# Reading a nanobody interface with ribosomal protein uL29

The starting design is a 124-residue nanobody (VHH) set against a largely helical surface of its target, the large ribosomal subunit protein uL29 from Chloroflexota. All structures here are computed, and every effect on binding is a prediction drawn from them, not a measurement.

Target sequence: MKAHDVWEMTPEEIQNRLDDAHAEFFNLRFQFSTGQMRNSARLGQMRREIARLNTILRAKQLQQTQRQGTE

Starting design: QVKLEESGGGSVQTGGSLRLTCAASGRTFDDYAMGWFRQAPGKEREFVSGIRYFSDSTGYADSVKGRFTISRDNAKNTVDLQMNSLKPEDTAIYYCAAALYFGGLKRPSGVAYWGQGTQVTVSS

The two are predicted to dock like this:
């Protein structure tokens, strides 16, 4: 999902998508490690998705803190 | 905005098979968990099957496990539901659904986009 689309999501929606992505990533890694051929490009895509969701979630939380910040 | 269009509905005898197809347009299909719901007359819309957006990992309602198979084709932006061993209780309007996360497919309120629905009728 593109960063623009993630910015339109609520923090709760982002967290729920993160939880699903972690579960899928764990399952894909397990399938790959057991010798079954799987699309390894999916692991890279999923890792990048998780990083993007985390980054935007932190940025949204920081925006709230900066609105009420003392510095 | 995602536009979903269902096809493949119709009438079959008990024990027959149908294949439903949902074509997605607009935003990339890859960004969404996709699934199927159904609504029988006088009942609430209920989850049938779902497929995650990064893996081939799938989920099914207990009433359809072993009979229905969901699949997606990212090159065609389609989701298919192969329905085998159909029963009269499978008679319903079937809806394609897209959600921002797989857990959103557990209830109608978690669905971000709906299709128009396609009628499936299973006669005795």

Numbering runs sequentially along each chain rather than by an antibody scheme. Target residues are always labelled as such, and all others belong to the binder.

In CDR1, R27 forms a salt bridge with target D5, while D31 contacts target M1 and R17. In CDR2, R52 pairs with target E24, Y53 rests on target R17, S55 on target L28, and F54 on target M46 and E49. In CDR3, L100 and Y101 lie against target M9, N16 and R17, and the backbone of F102 and G103 hydrogen-bonds to target D20.

Each round modifies the baseline, meaning the best design so far.

## Round 1

Problem: D31 packs on target M1, with hydrogen bonds to target M1 and R17. F54 lies on target M46 and E49, and the F102 backbone bonds to target D20. Would a variant with D31->W, F54->Y and F102->G beat the baseline?

Solution: Probably not; it is predicted to fall short. No reliable pose emerges. Crowding at 31 or a floppier CDR3 could be responsible, but the substitutions cannot be separated.

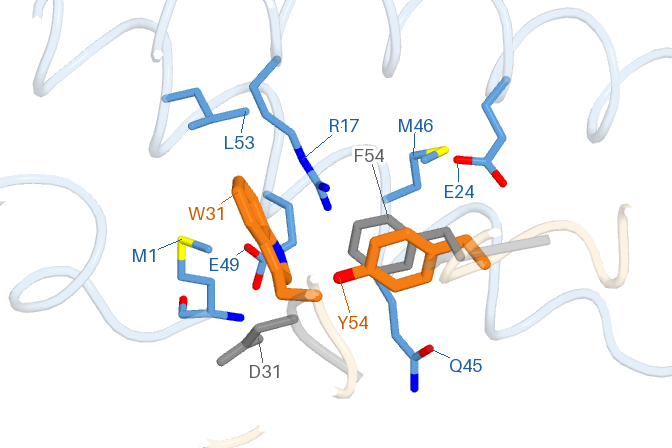
F54->Y and D31->W near target M1, R17, M46 and E49, with old side chains gray, new ones orange and target residues blue. These views use one predicted model apiece and draw its polar contacts as dashes; the discussion ignores those that don't recur across predictions.

## Round 2

Problem: Neither T28 in CDR1 nor A112 in CDR3 keeps steady contact with the target. Do T28->S and A112->K improve binding?

Solution: Yes, predicted binding goes up, and both enter the baseline. Neither new residue makes a lasting contact, so the contacts leave this gain unexplained.

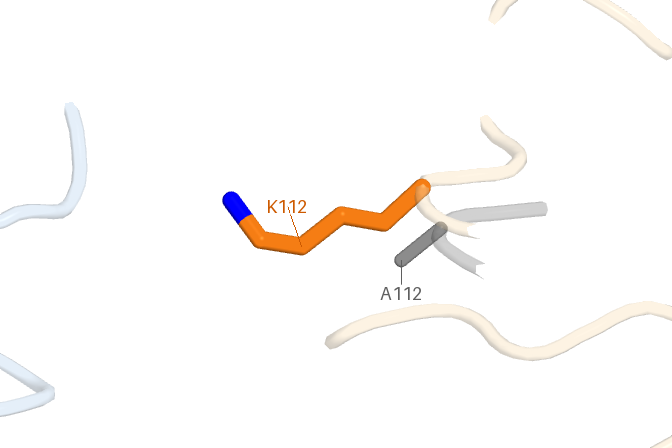
A112->K, with no target residue near enough to draw.

## Round 3

Problem: F54 packs against target E24, M46 and E49, and has a backbone hydrogen bond with target R42. Is F54->Y affinity-enhancing, affinity-reducing or affinity-neutral?

Solution: Affinity-neutral, by prediction, so F54 stays. Tyrosine keeps those contacts and adds a hydrogen bond to target E49. In this setting, the bond may only repay the cost of stripping water from the hydroxyl.

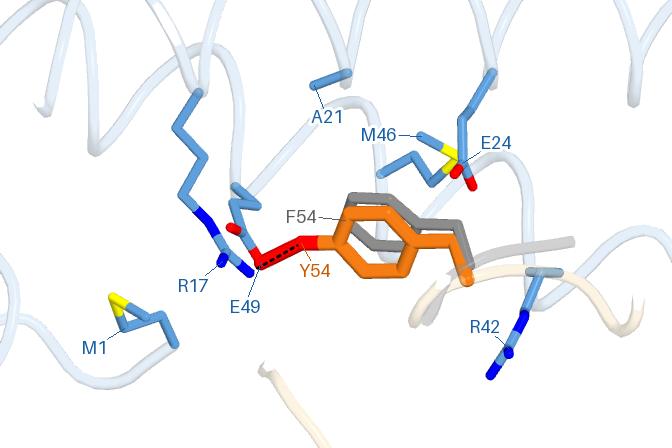
F54->Y among target E24, R42, M46 and E49.

## Round 4

Problem: R52 forms a salt bridge with target E24. Y101 hydrogen-bonds to target N16 and covers target N16, R17 and D20, while the F102 backbone also bonds to target D20. Do R52->N, Y101->H and F102->A make a weaker binder?

Solution: Yes, it is predicted to be far weaker, with no convincing placement on the target. Removing a charge and shrinking the CDR3 aromatics together plausibly sacrifices too much interface.

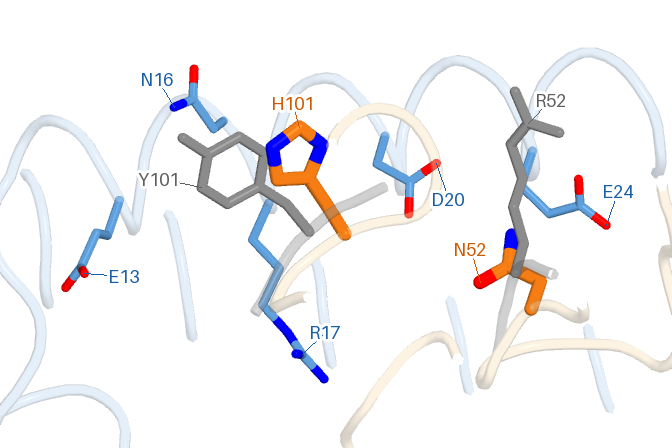
Y101->H and R52->N beside target N16, R17, D20 and E24.

## Round 5

Problem: F54 still sits on target E24, M46 and E49, and the backbone at F102 and G103 bonds to target D20. What do F54->Y, F102->W and G103->L do to target engagement?

Solution: Engagement is probably stronger, and all three are carried forward. Y54 hydrogen-bonds to target R17 and E49 and extends its packing to target D20 and A21. W102 keeps the backbone bond, L103 has no steady contact, and Y53 now packs on and bonds to target D20. R52 loses target E24, and Y101 loses its bond to target N16.

Since F54->Y alone was neutral, the CDR3 changes may help seat the CDR2 tyrosines, though the gain belongs to the combination.

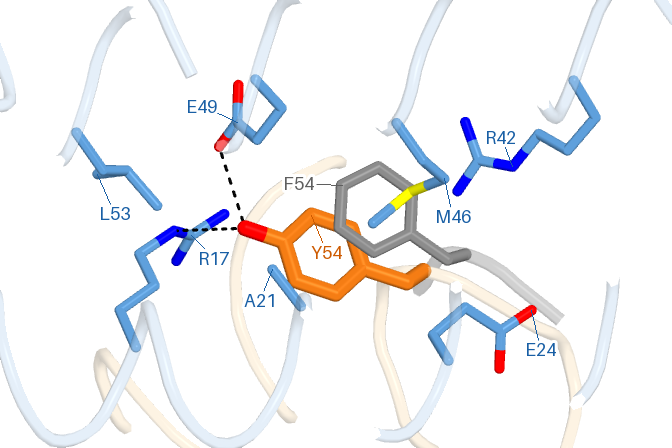
F54->Y with target R17, A21, E24, M46 and E49.

## Round 6

Problem: Y32 in CDR1 has no stable target contact. Y53 packs on target R17 and D20 and bonds to the latter, while Y101 spans target E13, N16 and R17. If built, would a variant with Y32->D, Y53->R and Y101->H outbind the baseline?

Solution: Probably not; it is predicted to fall far short, and its pose is uncertain. Both tyrosines flanking target R17 are gone, and an arginine at 53 could repel that residue.

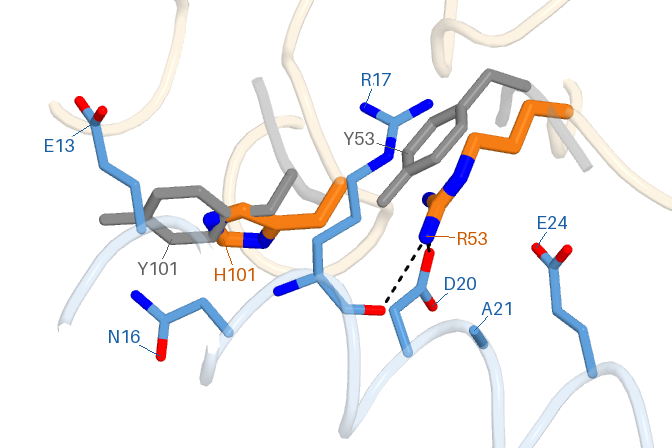
Y53->R and Y101->H around target N16, R17 and D20.

## Round 7

Problem: D31 packs on target M1 and has a backbone hydrogen bond with target R17, while Y32 makes no steady contact. Do D31->Y and Y32->H help binding?

Solution: No, modelled binding is much worse. Y31 still touches target M1 but loses the backbone bond, and H32 finds no partner. The pose shifts: R52 reaches target D20 and E24, and Y54 gains a backbone bond with target E24, but Y53 leaves target R17 and D20. The new contacts apparently cannot replace the old ones.

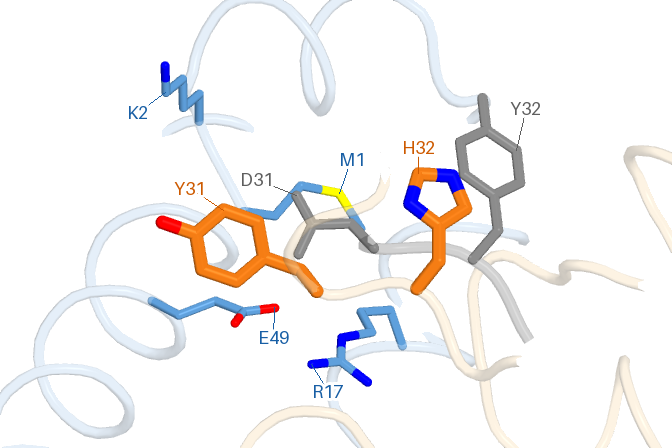
D31->Y and Y32->H near target M1, K2 and R17.

## Round 8

Problem: Y53 lies on target R17 and D20, and the W102 backbone bonds to target D20. Are Y53->D and W102->L together affinity-enhancing, affinity-reducing or affinity-neutral?

Solution: Strongly affinity-reducing, in the prediction, with no dependable pose. Aspartate removes a ring and would bring negative charge toward target D20. Leucine might also support the CDR3 loop less well.

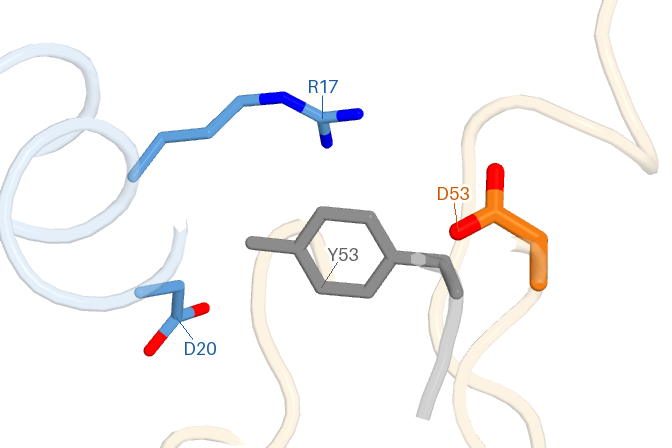
Y53->D beside target R17 and D20, with the variant laid onto the earlier design's pose.

## Round 9

Problem: D31 touches target M1, and D31, Y53 and Y101 all meet target R17. Y53 also bonds to target D20. Do D31->K, Y53->F and Y101->S weaken the binder?

Solution: Yes, it is expected to be much weaker, and no trustworthy complex forms. Possible causes include positive charge near target R17, the missing hydroxyl at 53 and the missing ring at 101.

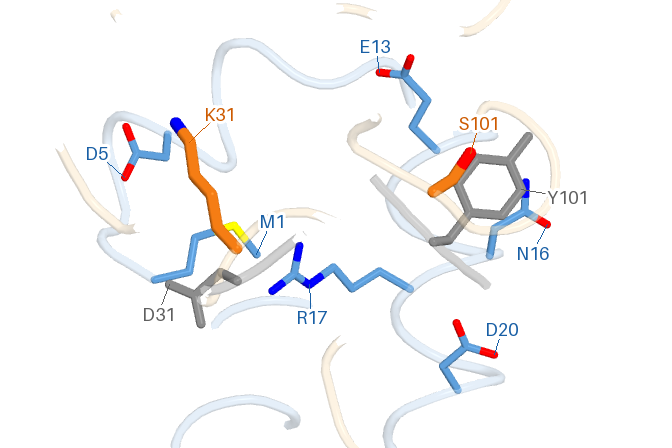
D31->K and Y101->S with target M1, D5, N16 and R17.

## Round 10

Problem: R27 now only grazes target D5. L100 packs on target M9 and has a backbone bond with target R17. What follows from R27->T and L100->K?

Solution: Probably much weaker engagement. T27 has no steady contact, while K100 keeps leucine's, so the contacts hardly explain the size of the drop. Lysine's charge may sit poorly between target M9 and R17, or R27 may supply useful longer-range attraction.

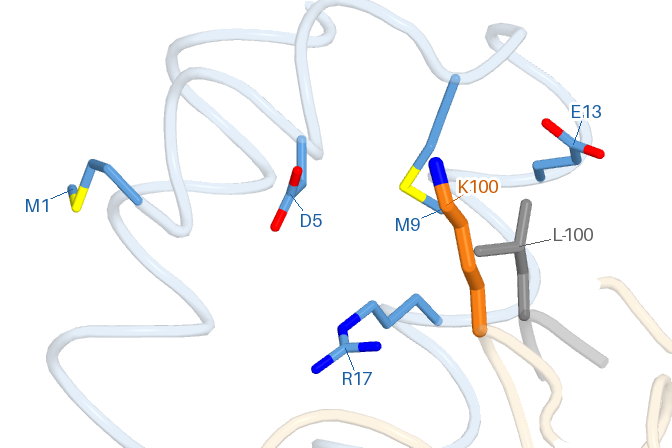
L100->K near target M9, E13 and R17.

## Round 11

Problem: Y101 covers target E13, N16 and R17, and W102 bonds through its backbone to target D20. Would a variant carrying Y101->S and W102->K surpass the baseline?

Solution: Probably not; its predicted binding is far poorer, and it finds no credible pose. Replacing adjacent aromatics with polar residues likely removes both packing surface and loop support.

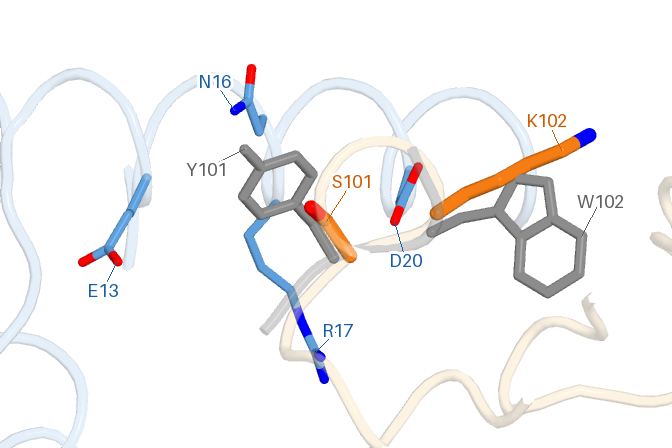
Y101->S and W102->K facing target E13, N16, R17 and D20.

## Round 12

Problem: Y101 lies across target E13, N16 and R17. Does Y101->H alone improve binding?

Solution: No, computed binding drops sharply. Histidine keeps target N16 and R17 but misses target E13. L100 also loses target M9, and D31 sits near the like charge of target D5. Tyrosine's particular size and shape seem to matter, and this substitution could account for much of the loss in rounds 4 and 6.

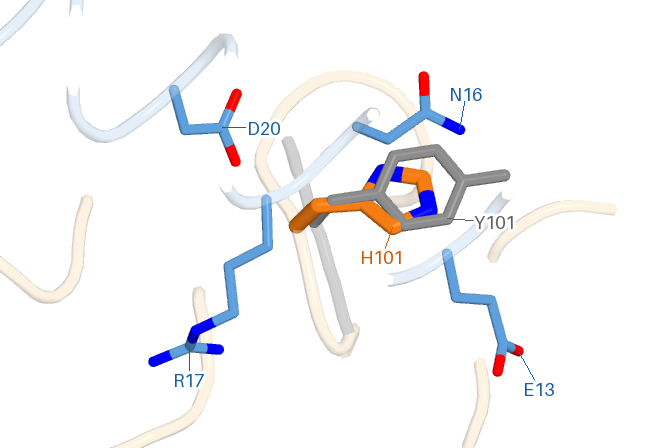
Y101->H against target E13, N16 and R17.

## Round 13

Problem: Y32 has no steady contact, Y53 holds target R17 and D20, and Y54 hydrogen-bonds to target R17 and E49. How would you classify the effect of Y32->R, Y53->W and Y54->F on affinity?

Solution: Predicted to be strongly affinity-reducing, with the pose left unresolved. Positions 53 and 54 stay aromatic but lose their hydroxyls, suggesting that rings alone may not suffice. R32 could also contribute.

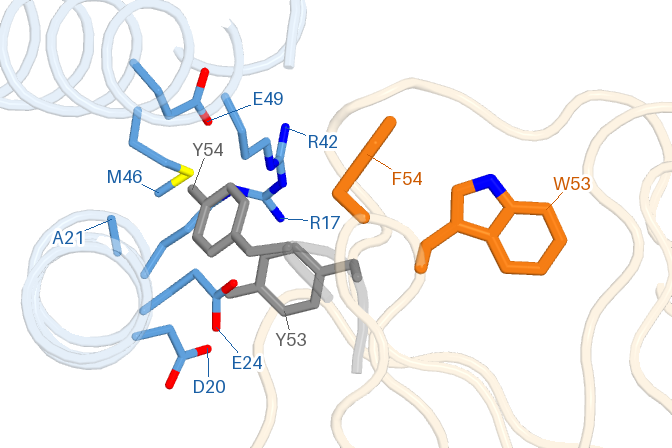
Y54->F and Y53->W near target R17, D20, M46 and E49, with the variant laid onto the earlier design's pose.

## Round 14

Problem: Y54 bonds to target R17 and E49 and packs on target D20, A21, E24, M46 and E49. Does Y54->F alone make a weaker binder?

Solution: Yes, the prediction is weaker binding. Phenylalanine loses both side-chain hydrogen bonds and the packing on target D20 and E24. R52 regains target E24 and Y101 its bond to target N16, without making up the difference. The hydroxyl, neutral in round 3, appears valuable once it can also reach target R17.

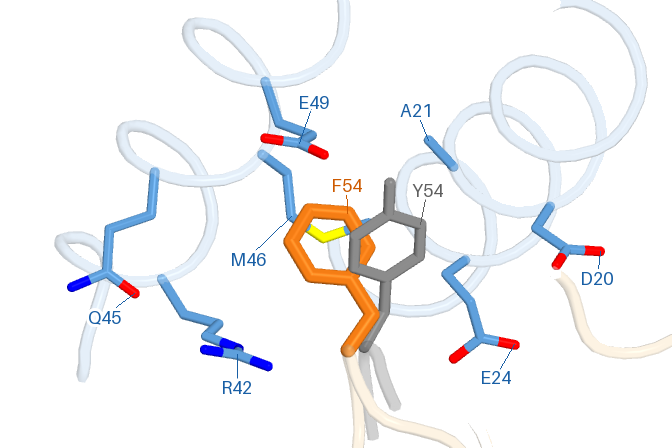
Y54->F among target D20, A21, E24, M46 and E49.

## Round 15

Problem: D30 in CDR1 has no persistent target contact. How does D30->S affect engagement?

Solution: Engagement is probably stronger, and S30 joins the baseline. Serine makes no steady contact itself, but K112 gains a salt bridge with target E13 and Y54 packs on target R17, even as D31 nears the like-charged target D5. Shedding negative charge may ease the approach to this acid-rich surface.

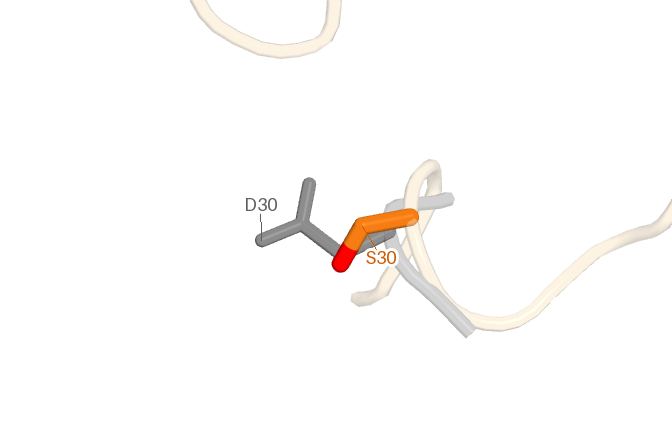
D30->S, with no target residue within drawing range.

## Round 16

Problem: R27 brushes target H4 and D5, S28 brushes target D5, and Y101 packs on target E13 and N16. Would R27->G, S28->R and Y101->W together beat the baseline?

Solution: Probably not; the variant is predicted to trail by a wide margin. G27 has no steady contact, and R28 lies against the like-charged target K2. W101 keeps only target N16, L100 picks up target E13, and Y54 stops packing on target R17. Repulsion and a poorer fit at 101 are both plausible causes.

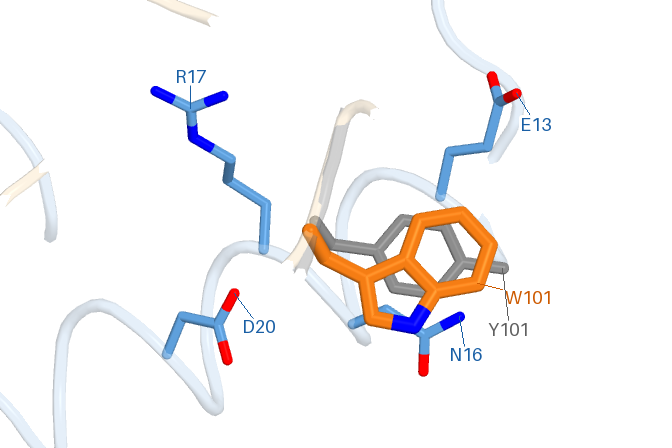
Y101->W beside target E13, N16 and R17.

## Round 17

Problem: Y54 links target R17 and E49, S57 in CDR2 has no steady contact, and the W102 backbone bonds to target D20. Do Y54->F, S57->T and W102->F strengthen binding?

Solution: No, predicted binding is far worse. F54 packs only on target Q45, M46 and E49, while F102 keeps the backbone bond. T57 and S55 bond to target E24, and R52 pairs with target D20 and E24. However, Y53 loses target D20 and Y101 loses target E13. As in round 14, extra contacts at target E24 seem a poor exchange for the tyrosine network.

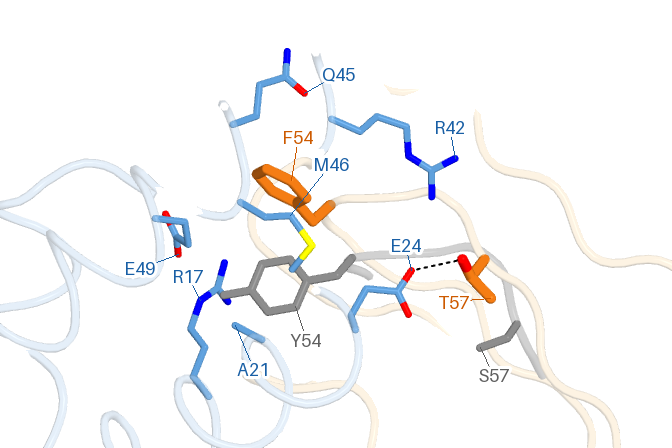
Y54->F and S57->T near target E24, Q45, M46 and E49.

## What this target wants

The best design comes from round 15 and carries T28->S, D30->S, F54->Y, F102->W, G103->L and A112->K. It is predicted to bind far better than the start, with a confidently modelled interface.

Final design: QVKLEESGGGSVQTGGSLRLTCAASGRSFSDYAMGWFRQAPGKEREFVSGIRYYSDSTGYADSVKGRFTISRDNAKNTVDLQMNSLKPEDTAIYYCAAALYWLGLKRPSGVKYWGQGTQVTVSS

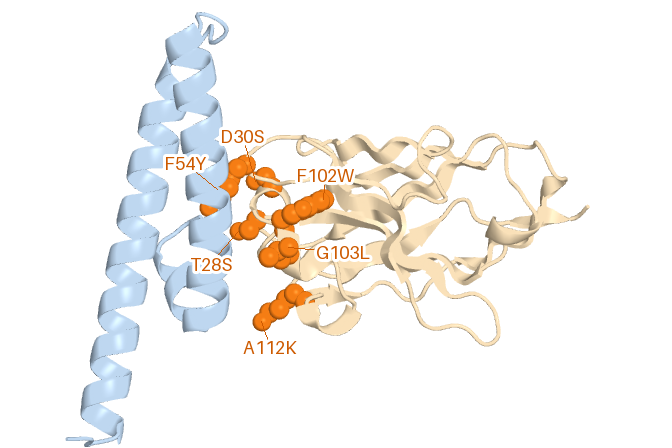
The whole final complex, with the target pale blue, the binder pale orange and side chains that differ from the start shown as orange spheres.

The predictions favor tyrosines along the target's helical face, where a ring can pack and a hydroxyl can meet charged neighbours. Y54 links target R17 and E49 while covering target A21 and M46, and Y101 fits against target E13 and N16. Single substitutions support both choices. Y53 holds target R17 and D20, though it was only ever replaced alongside other residues.

Around these, the favored design keeps D31 on target M1 and a hydrophobic L100 on target M9, each with a backbone bond to target R17. It also has the W102 backbone on target D20, K112 paired with target E13, and a neutral serine at 30. W102, L103 and K112 arrived in combinations, so their separate worth is uncertain.

The predictions argue against histidine at 101, removing the hydroxyl at 54 in this setting, and trading the tyrosine contacts for salt bridges at target E24. More tentatively, they discourage bulky residues at 31, small or charged replacements for the interface aromatics, and positive charge beside target K2 or R17.